Client: This site mixes aromatic rings, charged side chains and the polar backbone of strands, so a binder has to cover greasy surface without stranding polar groups. The target is an endonuclease from Erwiniaceae, possibly just one domain of it: MGKYYYVNTKAGSAGVYRVHTAHCPSLPSLNDRFFLGTFYAPLDAIKQARKYYAYAEGCKTCCPQRKNKEKIIKNQSVTTIMPSC

The starting design is a 92-residue minibinder: GPLTEAELREKAEEFFANARRFLRSPLALDPEPARRWFRGLLEALAESPRQARRILERAERLMRERARRDPEFRRAFERGRRAMREALAELE

Backbone model:
């Protein structure tokens, strides 16, 4: 069974949208998060988030990445869908 | 544990907020991924199929209220209704 992931709908410092698991201590409030789906690994959730936000990265706490070479690459969709909520 | 009215309202509002954003996106146009997305959201919010049903029913009332005032949203909601119903049925 995978985990449930959300992305912050507001960028933090440096313009990065953070991806969190549903139980992250830093999970954004209801109005500041968007459900991404169920994934087995943070990388898959981050790839999904990048379909909405070009610069999405995992939260350091709930999506730790030992390699800091996670690619923000141009061949991923850069279409940003800005929900009007 | 059983949902209180306050918890049900909060979860239905979360479902509605997420569905509104999702249904406006191009990703909602593909029925099978949309169904999986709705199923995942119901699973994230609900502890049982009975809770999932209550949450979706309350959220649909919110969506219908919005749809009366927003024709673009009404079309998106109508297109997504099957995916939402099928997602709930998979949990039950």
């Amino acid at each position: 069974m995978g985990k449930y992931y959300y992305v912050n709908t507001k960028a933090g410092s440096a313009g990065v949208y953070r991806v969190h698991t549903a139980h992250c201590p830093s999970l954004p409030s209801l109005n500041d998060r968007f459900f991404l789906g169920t994934f087995y690994a943070p990388l898959d959730a981050i790839k999904q988030a990048r379909k909405y936000y070009a610069y999405a990265e995992g939260c350091k706490t709930c999506c730790p990445q030992r390699k800091n070479k996670e690619k923000i690459i141009k061949n991923q969709s850069v279409t940003t869908i800005m929900p009007s909520c | 544990g059983p949902l209180t009215e306050a918890e049900l309202r909060e979860k239905a509002e979360e479902f509605f907020a997420n569905a509104r954003r999702f249904l406006r996106s191009p990703l909602a146009l593909d029925p099978e991924p949309a169904r999986r997305w709705f199923r995942g959201l119901l699973e994230a919010l609900a502890e049982s199929p009975r809770q999932a049903r209550r949450i979706l029913e309350r959220a649909e009332r919110l969506m219908r209220e919005r749809a009366r005032r927003d024709p673009e949203f009404r079309r998106a909601f109508e297109r997504g209704r099957r995916a939402m119903r099928e997602a709930l049925a998979e949990l039950e």

Consultant: Every structure and change in binding here is a computational prediction, not an observation. The binder lays its first two helices and a loop across the target, covering strand residues Y4, Y6, R33, F34 and F35 and reaching helix residues K51 and Y52. Each variant is compared with the template, the best design so far.

Client: What's the effect on binding of N to S at position 18, in helix 1?

Consultant: Neutral, by prediction. Serine keeps asparagine's hydrogen bond to the backbone of target F35, and binder E14 adds packing on target Y6. Either small polar side chain seems adequate.

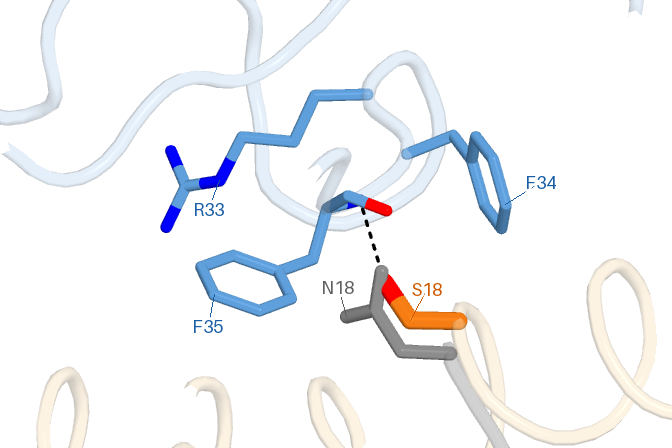
N to S at position 18 beside target R33, F34 and F35, with the old side chain gray, the new orange and target residues blue. These views use one predicted model apiece and draw its polar contacts as dashes; some don't hold up in repeat predictions, and the text doesn't count them.

Client: Do E to L at position 43 and A to Y at position 44, in helix 2, improve recognition?

Consultant: No, predicted recognition worsens. Both original residues pack on target Y4. L43 instead makes a backbone hydrogen bond to it, while Y44 spreads over target Y4, Y6, A22 and F35. More contact brings no benefit, though neither replacement can be singled out.

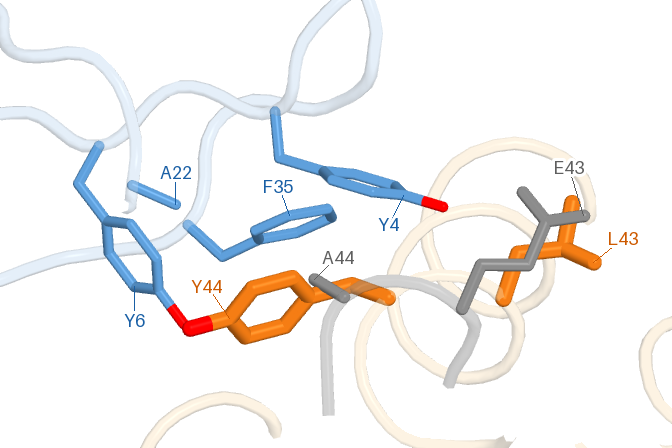
E to L at position 43 and A to Y at position 44, with target Y4, Y6, A22 and F35.

Client: Is the target held more firmly with E to K at position 14 and G to N at position 40?

Consultant: No, far less firmly in the model, with no reliable pose. In the template, helix 1's E14 forms a salt bridge with target R33, hydrogen-bonds to Y6 and rests on L30; helix 2's G40 skims target Y4, F35 and T38. Charge reversal, crowding or both could be responsible.

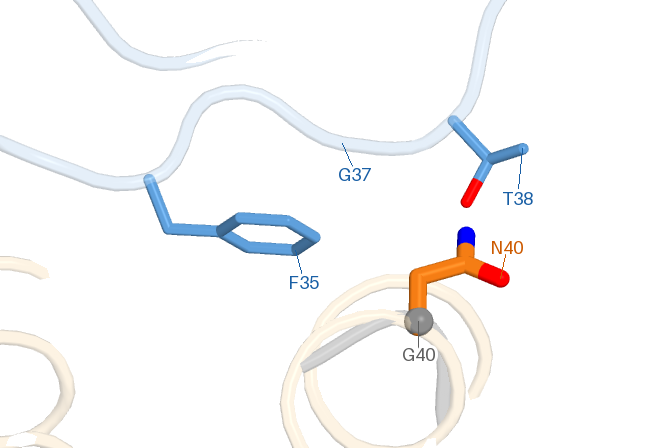
G to N at position 40, overlaid on the template's pose, near target F35, G37 and T38.

Client: What does F to L at position 22 do?

Consultant: Its predicted effect is negative. The helix 1 phenylalanine lies against target F34, which leucine hardly reaches. Binder R21 also loses target T9, and binder L27 loses target K51 and Y52, so the ring may brace this end of the interface.

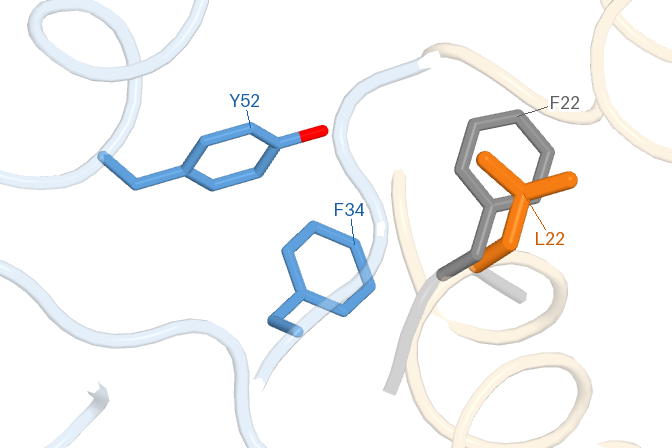
F to L at position 22, with target F34 and Y52.

Client: Does E to V at position 10 improve recognition?

Consultant: No, computed recognition is about the same. Both side chains only graze target L30 from helix 1, probably too lightly for their chemistry to matter.

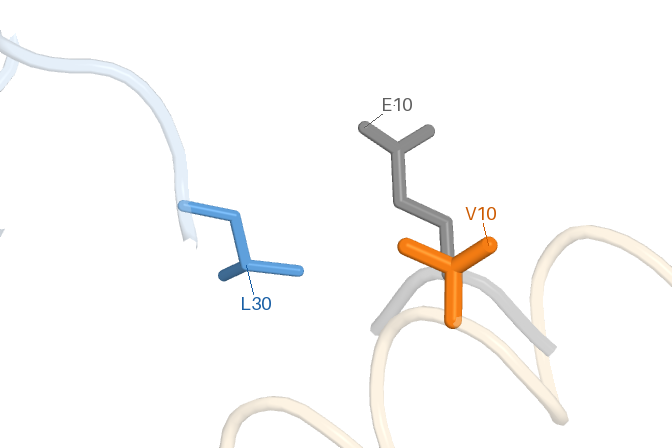
E to V at position 10, beside target L30.

Client: I'm curious whether L to F at position 41 leaves the target bound more firmly.

Consultant: Yes, far more firmly by prediction, and this becomes the template. From helix 2, leucine contacts only target F35, whereas phenylalanine spans Y6 and F35. Binder N18 also gains packing on target F34. The broader ring plausibly fills space between two aromatics.

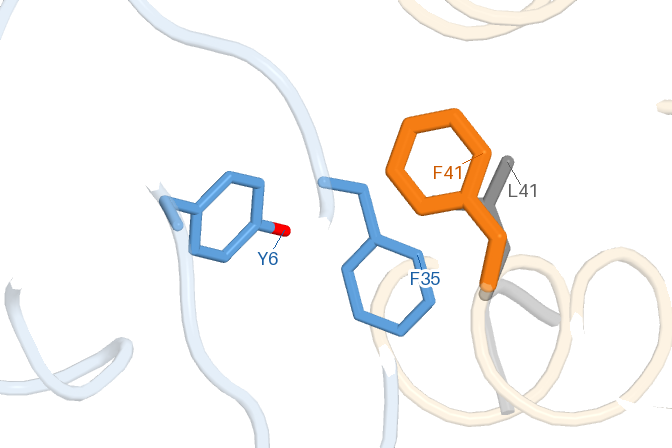
L to F at position 41, with target Y6 and F35.

Client: What's the effect of S to D at position 25, in the loop?

Consultant: Strongly negative in the model. Serine brushes target Y52, but aspartate finds no lasting contact. The pose moves, and binder L27 leaves target K51. A charge may be awkward beside that ring, or may disturb the loop.

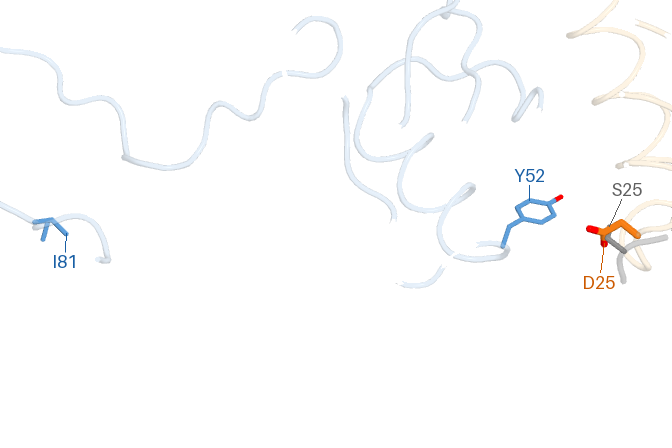
S to D at position 25, with target Y52 and I81.

Client: Does F to G at position 41 improve recognition?

Consultant: No, predicted recognition worsens sharply. The ring covering target Y6 and F35 is gone, and no dependable pose emerges. Glycine probably leaves a hollow and may also loosen the helix.

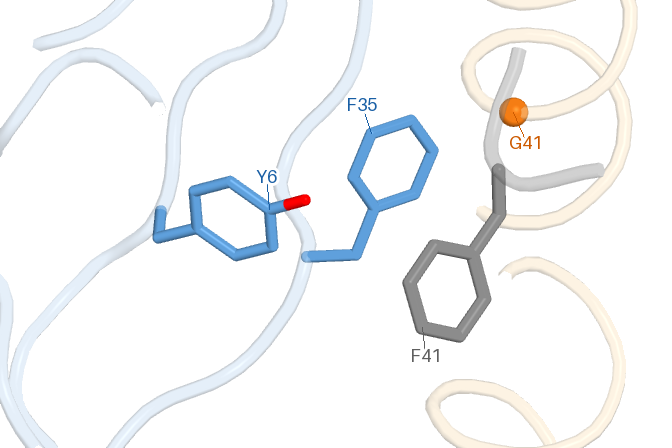
F to G at position 41, with target Y6 and F35.

Client: Would G to P at position 40 give a firmer hold?

Consultant: No, a weaker one is expected. Proline turns glycine's glancing contacts into packing on target F35, but binder E43 loses target Y4. Lacking a backbone NH, proline may distort helix 2.

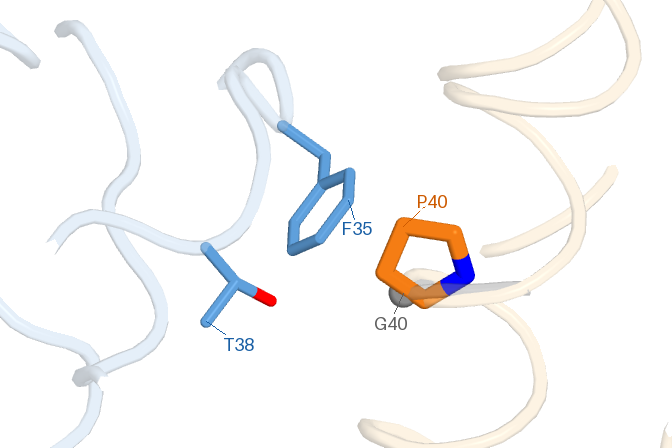
G to P at position 40, with target F35 and T38.

Client: What's the effect of E to R at position 14 with R to Y at position 21?

Consultant: Strongly negative by prediction, leaving the pose uncertain. In the template, E14 pairs with target R33, and R21, further along helix 1, lies on target T9 and F34. Arginine facing arginine could repel, but the tyrosine may contribute too.

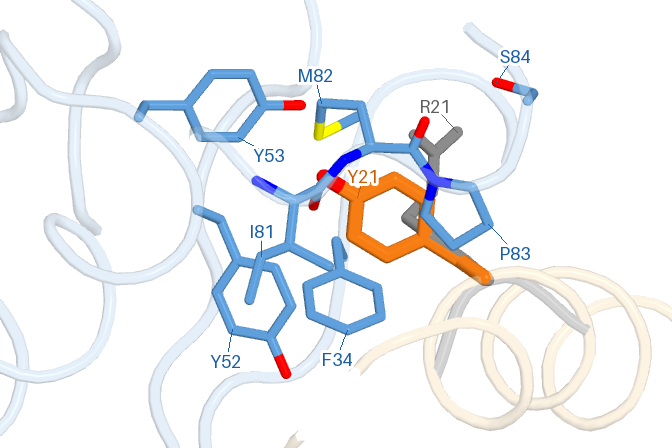
R to Y at position 21, overlaid on the template's pose, near target F34, Y52 and Y53.

Client: Does L to Q at position 27 improve recognition?

Consultant: Yes, modelled recognition improves, making this the template. Both loop residues pack on target K51 and Y52, so the contacts don't explain the gain. An amide may simply suit these partly polar neighbours.

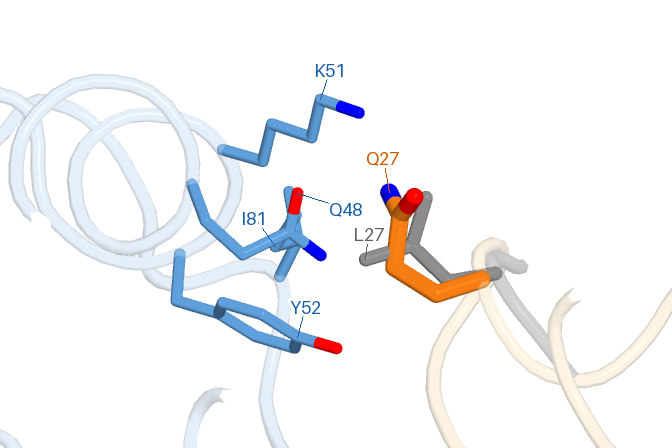
L to Q at position 27, with target Q48, K51 and Y52.

Client: Does R to D at position 21 leave the target more firmly bound?

Consultant: No, less firmly, by prediction. Aspartate keeps target F34 but loses T9. It has little of arginine's hydrocarbon stem, and likely brings its charge uncomfortably near the ring.

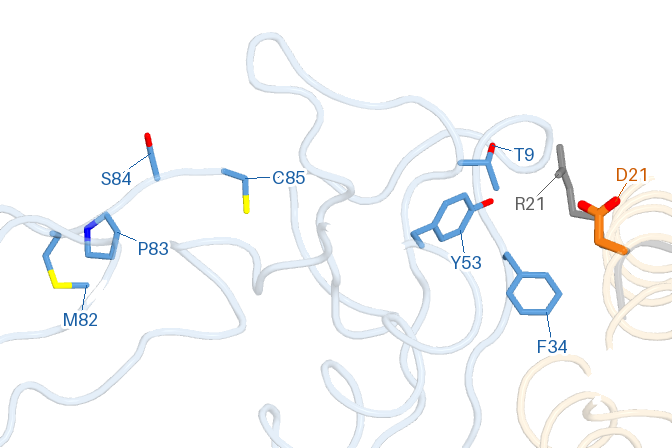
R to D at position 21, with target T9, F34 and Y53.

Client: How do F to S at position 41 and A to E at position 44 affect binding?

Consultant: Very negatively in the model, which settles on no trustworthy pose. Polar groups replace the nonpolar side chains covering target Y6, F35 and Y4. That probably suits the aromatic patch poorly, though the two effects can't be separated.

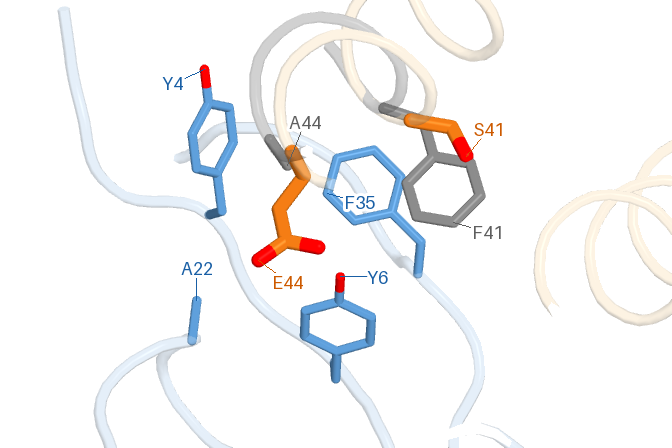
F to S at position 41 and A to E at position 44, with target Y4, Y6, A22 and F35.

Client: Does A to Y at position 44, alone, improve recognition?

Consultant: No, predicted recognition is far worse. Where alanine meets only target Y4, tyrosine again adds Y6, A22 and F35. Binder E14 gains a hydrogen bond to target Y6, but binder E43 loses target Y4. The bulk may keep helix 2 from seating properly.

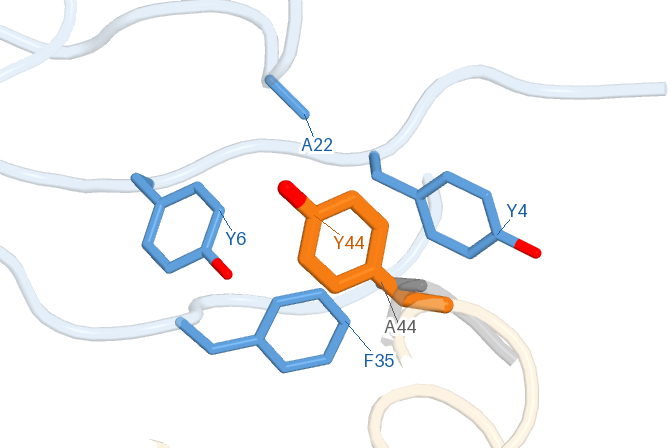
A to Y at position 44, with target Y4, Y6, A22 and F35.

Client: I'm curious whether W to F at position 37 tightens the hold.

Consultant: No, the expected hold is far weaker, with no credible pose. This helix 2 tryptophan covers target F34 and F35 and hydrogen-bonds to the F35 backbone. Phenylalanine is smaller and lacks the ring NH, and either loss could matter.

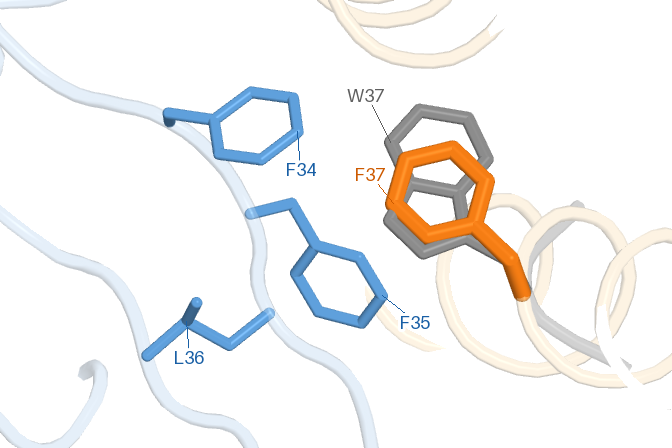
W to F at position 37, with target F34, F35 and L36.

Client: What's the effect of A to I at position 17 with R to I at position 21?

Consultant: Positive, by prediction, and the pair joins the template. In helix 1, A17 has no persistent contact, whereas I17 reaches target N31. I21 keeps target F34 and gives up T9. Added nonpolar packing may help, but neither replacement earns the credit alone.

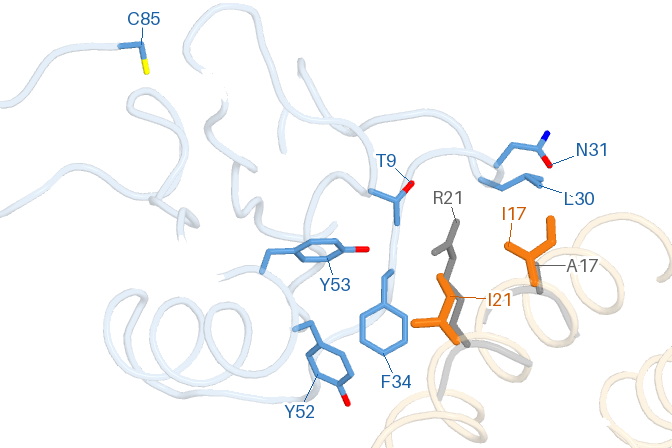
A to I at position 17 and R to I at position 21, near target T9, L30, N31 and F34.

Client: Does E to F at position 13 improve recognition?

Consultant: No, computed recognition is essentially unchanged. The helix 1 glutamate skirts target L30 and N31, while phenylalanine settles on L30. Binder I17 switches from target N31 to L30, so gains and losses may cancel.

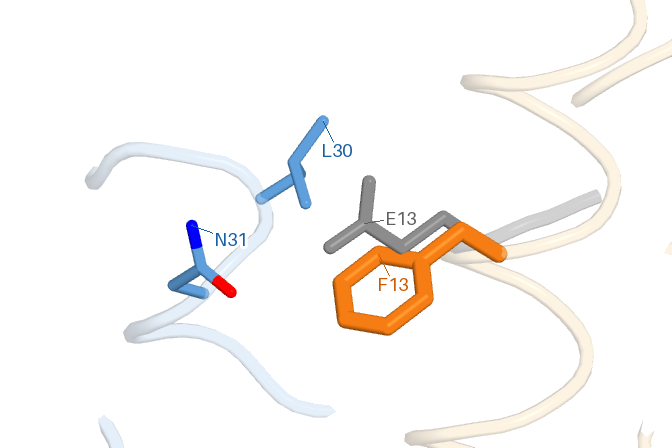
E to F at position 13, with target L30 and N31.

Client: Is the target bound more firmly with E to Q at position 13 and E to K at position 14?

Consultant: No, far less firmly in the model. The binder shifts: Q13 has no stable contact, and K14 just grazes target T38, without the R33 salt bridge or L30 packing. Binder I17, Q27 and F41 lose target N31, Y52 and Y6, respectively. Every variant with a positive charge at 14 fares much worse, which suggests the salt bridge matters, although each carries a second replacement.

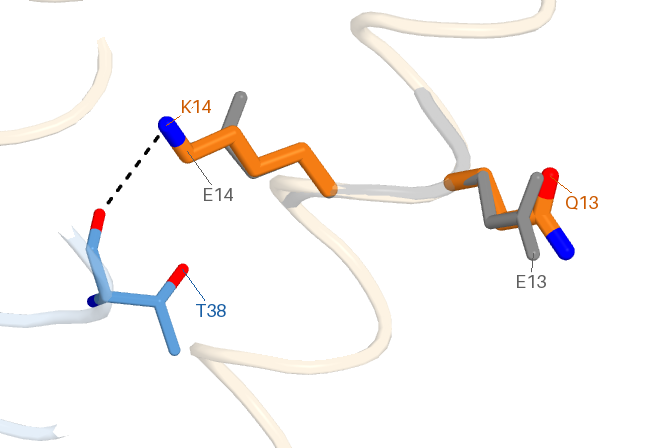
E to Q at position 13 and E to K at position 14, with the old binder overlaid on the new pose, near target T38.

Client: Which design comes out best overall?

Consultant: The one combining L to F at position 41, L to Q at position 27, A to I at position 17 and R to I at position 21. Its interface is confidently modelled, and it is predicted to bind far better than the start: GPLTEAELREKAEEFFINARIFLRSPQALDPEPARRWFRGFLEALAESPRQARRILERAERLMRERARRDPEFRRAFERGRRAMREALAELE

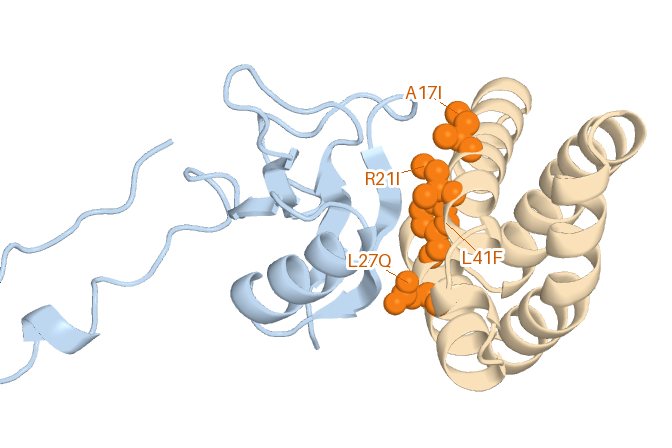
The final complex, target pale blue and binder pale orange, with side chains that differ from the start as orange spheres.

Client: So what does this target want from a binder?

Consultant: The predictions favor aromatics against its aromatics: binder F41 across target Y6 and F35, binder F22 on target F34, and binder W37 covering F34 and F35 while hydrogen-bonding to the backbone. Asparagine or serine at binder position 18 supplies another such bond, and binder E14 pairs with target R33. They also favor the isoleucine pair at binder positions 17 and 21, and glutamine at 27 against target K51 and Y52. Binder positions 10 and 13 tolerate the nonpolar replacements tried.

Binder G40, A44 and S25 seem best left small. The predictions discourage proline at 40, tyrosine at 44, aspartate at 21 or 25, smaller side chains at 22, 37 or 41, and probably a positive charge at 14.